Engineer: The target is flavodoxin from Vibrio, possibly just one domain of it: MSNQNEEHQALIERKNQWLYSQVDVKYPTKESLAGRKLYKHFQSNKTYSTVSVDDSFSSNVVDELFIVDFHRLTICFATLYSNHWDDKESQSLIIEFLTQIILEPDFPIIIGFKNGEPIGCALGTICDREILISDIYLLNDEKGSYLNFVQQIVNFTDNNFDVDKYIIEHHESHLITS

The starting design is a 74-residue minibinder: SREEEFRQEMRLLLEYFAKLFDRNKDDPEKAEELMAKFLIEAEDIIEFFGMDLEYYLEEYYREMEEIVREILRQ

Predicted starting complex, target first:
Amino acid sequence: MSNQNEEHQALIERKNQWLYSQVDVKYPTKESLAGRKLYKHFQSNKTYSTVSVDDSFSSNVVDELFIVDFHRLTICFATLYSNHWDDKESQSLIIEFLTQIILEPDFPIIIGFKNGEPIGCALGTICDREILISDIYLLNDEKGSYLNFVQQIVNFTDNNFDVDKYIIEHHESHLITS
Amino acid sequence: SREEEFRQEMRLLLEYFAKLFDRNKDDPEKAEELMAKFLIEAEDIIEFFGMDLEYYLEEYYREMEEIVREILRQ
Repeated sequence: MSNQNEEHQALIERKNQWLYSQVDVKYPTKESLAGRKLYKHFQSNKTYSTVSVDDSFSSNVVDELFIVDFHRLTICFATLYSNHWDDKESQSLIIEFLTQIILEPDFPIIIGFKNGEPIGCALGTICDREILISDIYLLNDEKGSYLNFVQQIVNFTDNNFDVDKYIIEHHESHLITS
Repeated sequence: SREEEFRQEMRLLLEYFAKLFDRNKDDPEKAEELMAKFLIEAEDIIEFFGMDLEYYLEEYYREMEEIVREILRQ
């Protein structure tokens, strides 16, 4: 019987291998390669938990969650996620890296909208009947808002994908302050 | 500037579709589908920035065709 850490490791490796390969092209830009390096460093501060679907959940943070289906919304994802960095240079490098993503069904990008404005994002990685929900950012994320956003995403993915196990990748600071 | 933002978004779109064409270079039916999708997304960006639709759609269609031609030569 495999333990839970081995299952998390496989999904984590699947996501990272896929994402890092997006700049393995003939002529990558210097900025996209620098962005990948910066992203890899940021990944060292991640922690993981499991979350169950909550059918009684009613504390929605966003009005609508949307699975990205064209490139302009990939730019939206990259811009939102870049806000994890404080300086404009780092933000620009992360955007250059993340806009290299080619949309694939097993790696859905999810954007959350409130009042027609994108305020949150996540990336999914699907394997078998499991999903890793990662690369989460929420604008103005008070502690309760972040966890409610995560629950909203979990419930959304249950309704939109054939999965029954939900692993959440958190930035270390969110778990400490929750 | 607005024009710099427009050109950056168009550059990113061209790069995105160039990768899709390259990944699917052995599938000519997919190439027609990809060009149609490119033109739909290009039109959306051109209109969002208020640029001359007829002029820029023709210019970027020609640029994408050249990129595809280069991919197929390899």

Where do they meet?

Analyst: The binder's first helix lies against the target's His71, Ile75, Thr99 and Ile102, with acidic Glu96 nearby. Its second helix meets the target's Phe70, His71 and Arg72. All structures and outcomes here are computed rather than measured, with binding judged by scoring the interface in each predicted complex.

Engineer: What happens with Ile45Val and Phe48Ile, both in the binder's second helix?

Analyst: The pair is predicted to be tolerated, but brings no gain and is not kept. Val45 only grazes the target's Arg72, as isoleucine does, and Ile48 rests against that arginine in place of the ring. An aromatic side chain seems dispensable at 48.

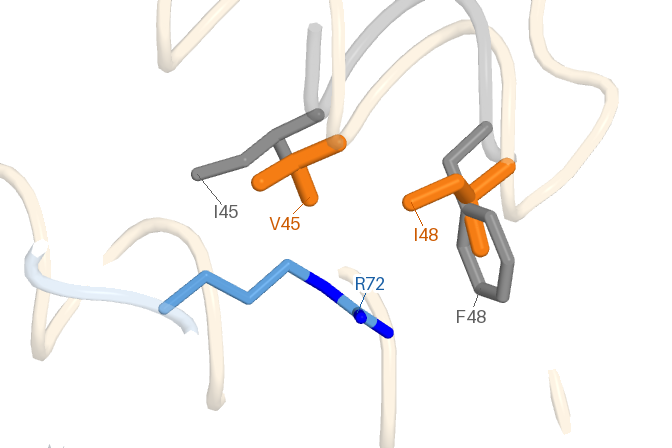
Phe48Ile and Ile45Val beside the target's Arg72, with old side chains in gray, new ones in orange and target residues in blue. Each close-up shows one of several predicted models, with close polar atoms joined by dashes; some don't hold up in repeat predictions, and the text doesn't count them.

Engineer: And Arg23Lys, in the first helix?

Analyst: The modelled interaction is essentially unchanged, so the starting design stays. Arg23 lies against the target's Ile102 and forms a salt bridge with Glu104. Lysine loses the bridge and only brushes Ile102, while the binder's Glu9 slips off the target's Ile75. These contacts appear to count for little here.

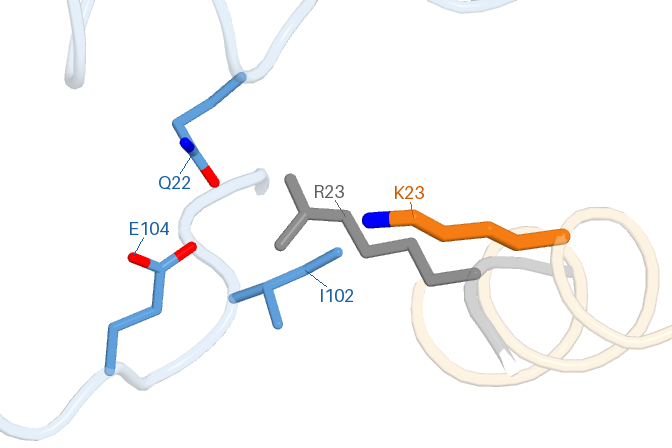
Arg23Lys with the target's Gln22, Ile102 and Glu104.

Engineer: What about Glu15Phe with Glu41Ser, one edit in each helix?

Analyst: This design is a poorer predicted binder. Glu15 sits near the like charge of the target's Glu96, while Glu41 touches the target's Phe70 and His71 and hydrogen-bonds to the His71 backbone. Serine may be too short to do the same, but the new placement is too uncertain to read, and neither edit can be blamed alone.

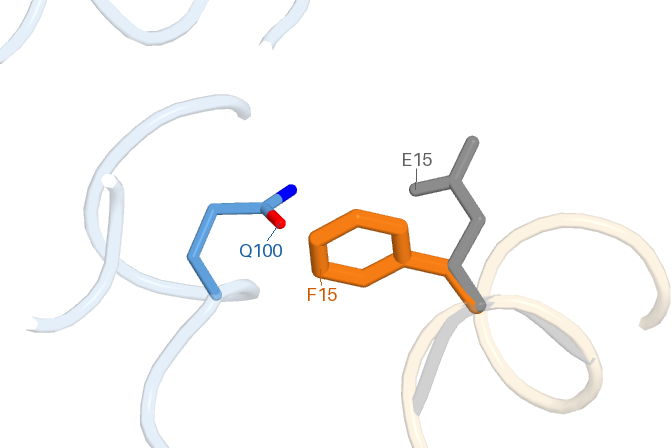
Glu15Phe near the target's Gln100, with the variant laid onto the earlier design's pose.

Engineer: How do Leu12Lys and Leu13Val fare in the first helix?

Analyst: Together they are predicted to be damaging. Leu12 ordinarily covers the target's Ile75 and Thr99, and Leu13 leans on its His71. Putting a charge on a largely nonpolar patch and shortening the neighbor could both hurt, though the prediction offers no reliable arrangement to check that against.

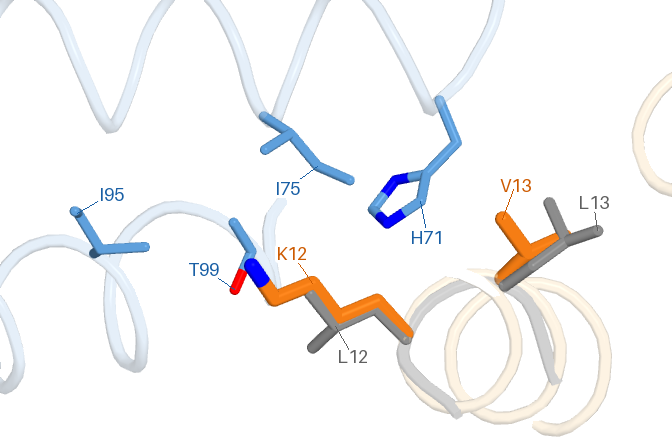
Leu12Lys and Leu13Val, laid onto the earlier design's pose, with the target's His71, Ile75, Ile95 and Thr99.

Engineer: Suppose Glu15Gln is paired with Arg23Lys?

Analyst: It scores about level with the starting design, which remains the best design so far. Gln15 removes the like-charge pairing with the target's Glu96 and hydrogen-bonds to its Gln100. The binder's Glu41 gains a hydrogen bond to the target's Arg72 backbone, and Lys23 again lacks the salt bridge. Since Arg23Lys alone is neutral, relieving that repulsion apparently adds little.

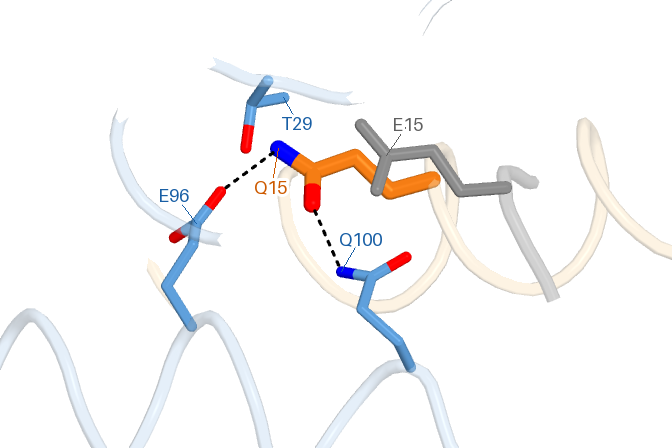
Glu15Gln with the target's Thr29, Glu96 and Gln100.

Engineer: What do Ile40Leu and Phe48His do in the second helix?

Analyst: The modelled interaction gets stronger, and both edits are carried forward. Ile40 has no consistent contact, whereas Leu40 reaches the target's Phe70, a natural nonpolar partner. His48 keeps the contact with the target's Arg72, whose salt bridge switches from the binder's Glu9 to its Asp44. Either edit, or both, could account for the gain.

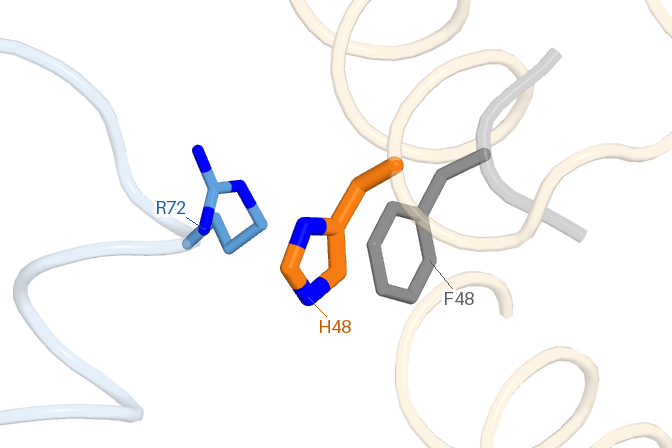
Phe48His beside the target's Arg72.

Engineer: On that design, what does Leu12Ile do?

Analyst: It is inferior by the score. Isoleucine keeps leucine's contact with the target's Ile75 but loses Thr99. The two residues are the same size, but isoleucine branches closer to the backbone, which probably leaves it the wrong shape to span this patch.

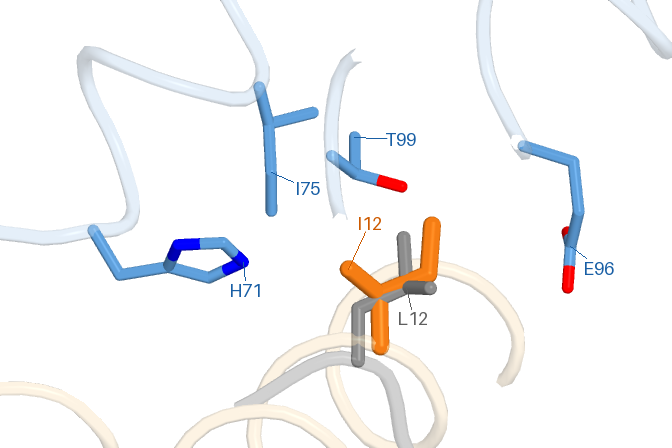
Leu12Ile with the target's His71, Ile75, Glu96 and Thr99.

Engineer: And Arg11Lys, next door?

Analyst: That edit is predicted to be damaging. Arg11 forms a salt bridge with the target's Glu96. Lysine keeps the charge but lacks arginine's reach and broad hydrogen-bonding tip. That is only a possible explanation, because the model cannot place this variant with confidence.

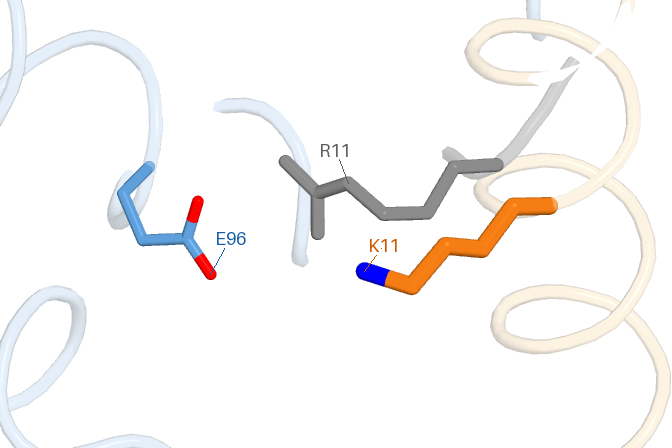
Arg11Lys beside the target's Glu96.

Engineer: How about Leu12Phe?

Analyst: The result is a far better predicted binder and becomes the best design so far. Phe12 retains leucine's contacts with the target's Ile75 and Thr99 and extends to Ile95 and Glu96. The broad ring seems to fill space between these helical residues that leucine leaves open.

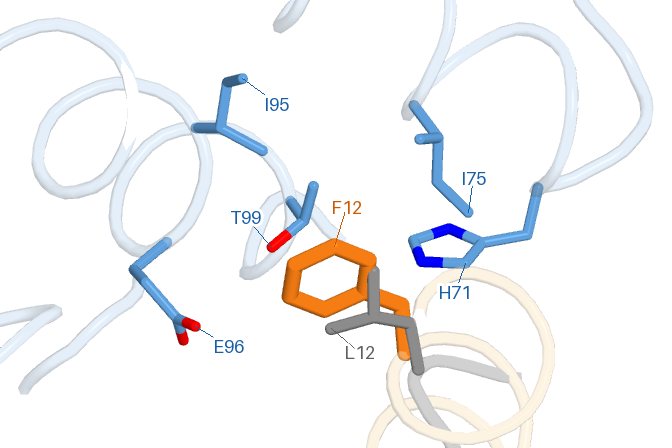
Leu12Phe with the target's His71, Ile75, Ile95, Glu96 and Thr99.

Engineer: What comes of Glu9Asn, a turn earlier in that helix?

Analyst: It is predicted to be highly advantageous, and it is kept. Asn9 touches the target's Ile75 just as glutamate does, and the binder's His48 gains a hydrogen bond to the target's Arg72. With its salt bridge already gone, Glu9 may be an unpaired charge against a nonpolar surface, where a neutral amide is easier to bury. The contacts only partly explain so large a change.

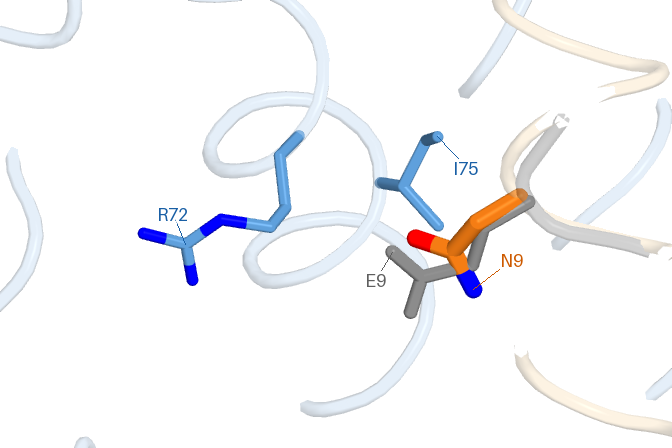
Glu9Asn with the target's Arg72 and Ile75.

Engineer: In the second helix, what about Ile45Tyr?

Analyst: The modelled interaction gets much weaker. Ile45 rests on the target's Arg72, and tyrosine keeps that contact while adding one with Ile75 and a hydrogen bond to the Arg72 backbone. However, the binder's Asp44 stops packing against Arg72, and His48 loses its hydrogen bond to it. The bulky ring likely disturbs an arrangement worth more than its own new contacts.

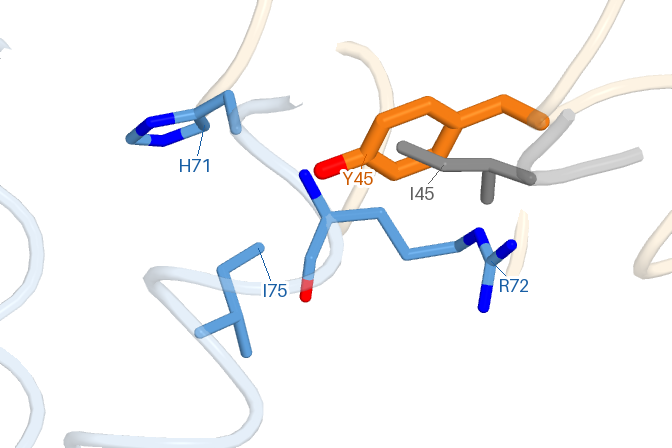
Ile45Tyr with the target's His71, Arg72 and Ile75.

Engineer: And Asp44Leu?

Analyst: By the score, it is far inferior. Asp44 lies against the target's Phe70 and Arg72 and forms a salt bridge with the arginine. Leucine keeps only Phe70. Despite a similar shape, it cannot offset the positive charge, which suggests that the carboxylate is what matters.

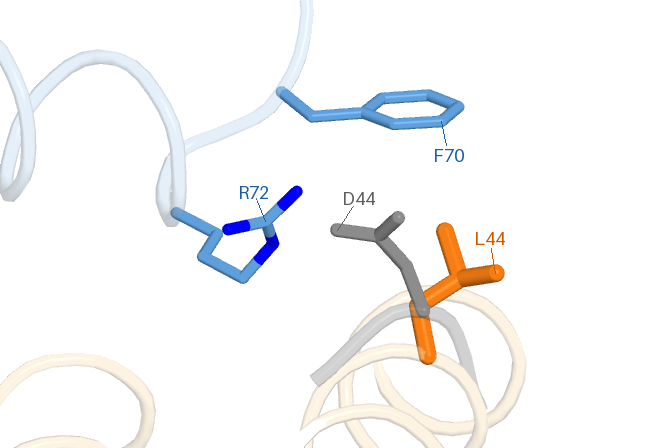
Asp44Leu with the target's Phe70 and Arg72.

Engineer: Does Asp22Glu, late in the first helix, change anything?

Analyst: It is predicted to be tolerated, without a gain, so Asp22 stays. Aspartate forms a salt bridge with the target's Lys26, while the longer glutamate finds no lasting partner. That bridge is probably worth little, as is common for charge pairs exposed to water.

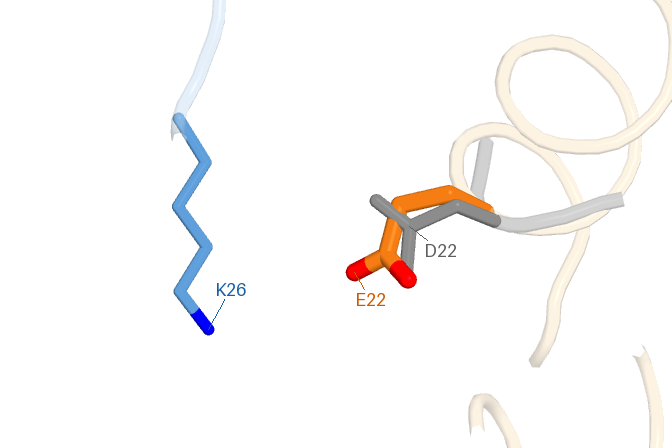
Asp22Glu near the target's Lys26.

Engineer: What about Leu20Asp in the first helix, with Gln74Met at the binder's tail?

Analyst: This is a much poorer predicted binder. Leu20 sits against the target's Ile102, and aspartate gives up that nonpolar contact. The binder's Lys19 also leaves Ile102, and its Asp44 no longer packs against the target's Arg72. Position 74 merely shifts from skimming the target's Lys26 to skimming Tyr27. Leu20Asp is thus the likelier cause, though no design separates the two edits.

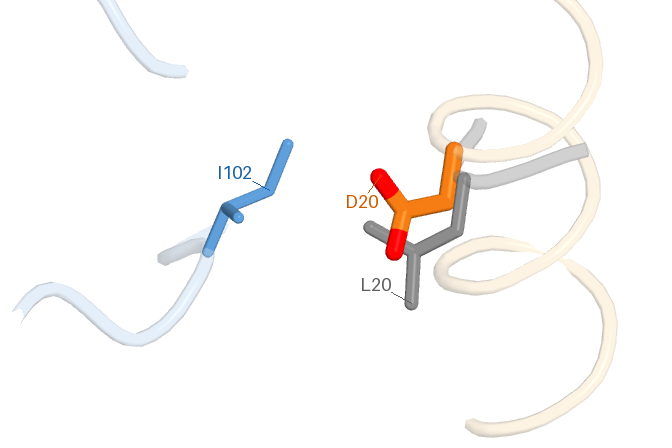
Leu20Asp near the target's Ile102.

Engineer: How does Phe12Trp compare?

Analyst: The score hardly moves, and Phe12 is retained. Tryptophan still covers the target's Ile75, Ile95 and Thr99, but hydrogen-bonds to Glu96 where phenylalanine packs against it. The binder's Arg23 also picks up contact with the target's Ile102. The patch seems to accept either ring, with no extra reward for the larger one.

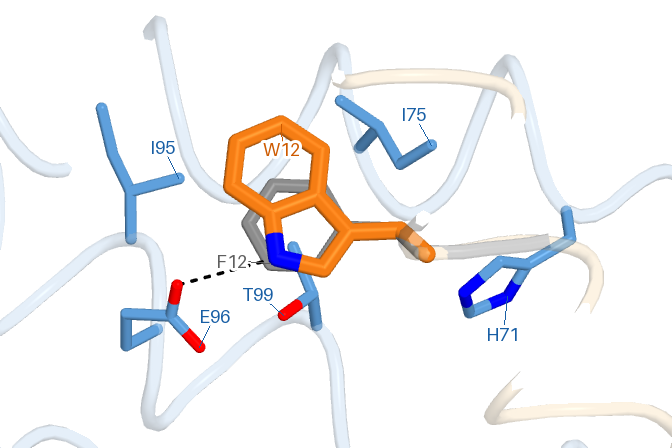
Phe12Trp with the target's His71, Ile75, Ile95, Glu96 and Thr99.

Engineer: Which design comes out best overall?

Analyst: The one carrying Glu9Asn, Leu12Phe, Ile40Leu and Phe48His. It is a far better predicted binder than the start, with a confidently modelled interface: SREEEFRQNMRFLLEYFAKLFDRNKDDPEKAEELMAKFLLEAEDIIEHFGMDLEYYLEEYYREMEEIVREILRQ

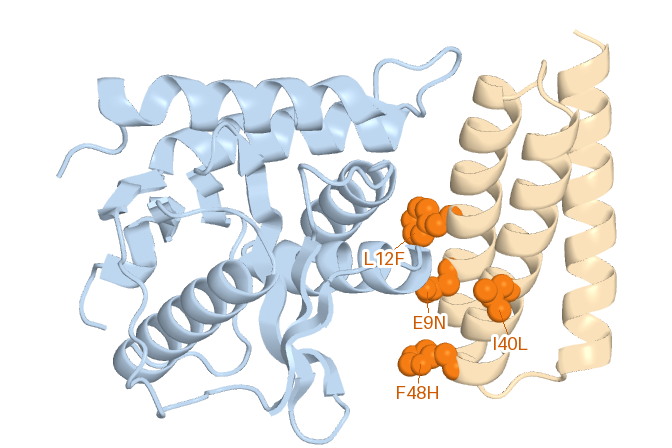
The whole final complex, with the target in pale blue, the binder in pale orange and side chains that differ from the start as orange spheres.

Engineer: So what does this target want from a binder?

Analyst: On the binder's first helix, the predictions favor an aromatic ring at 12 to cover the target's Ile75, Ile95 and Thr99, and neutral asparagine at 9. The binder's Leu13, Tyr16, Lys19 and Leu20 extend that surface across the target's His71 and Ile102. Arginine is preferred to lysine at 11, although its salt bridge is absent from the final model.

On the second helix, they favor surrounding the target's Arg72 with an acid at 44, a modest nonpolar side chain at 45 and a hydrogen-bonding histidine at 48. The binder's Leu40 and Glu41 meet the target's Phe70 alongside.

The predictions argue against isoleucine at 12, a bulky ring at 45 and losing the charge at 44. Less certainly, since those edits come in pairs, they disfavor charges at 12 and 20. The salt bridges from binder positions 22 and 23 appear optional.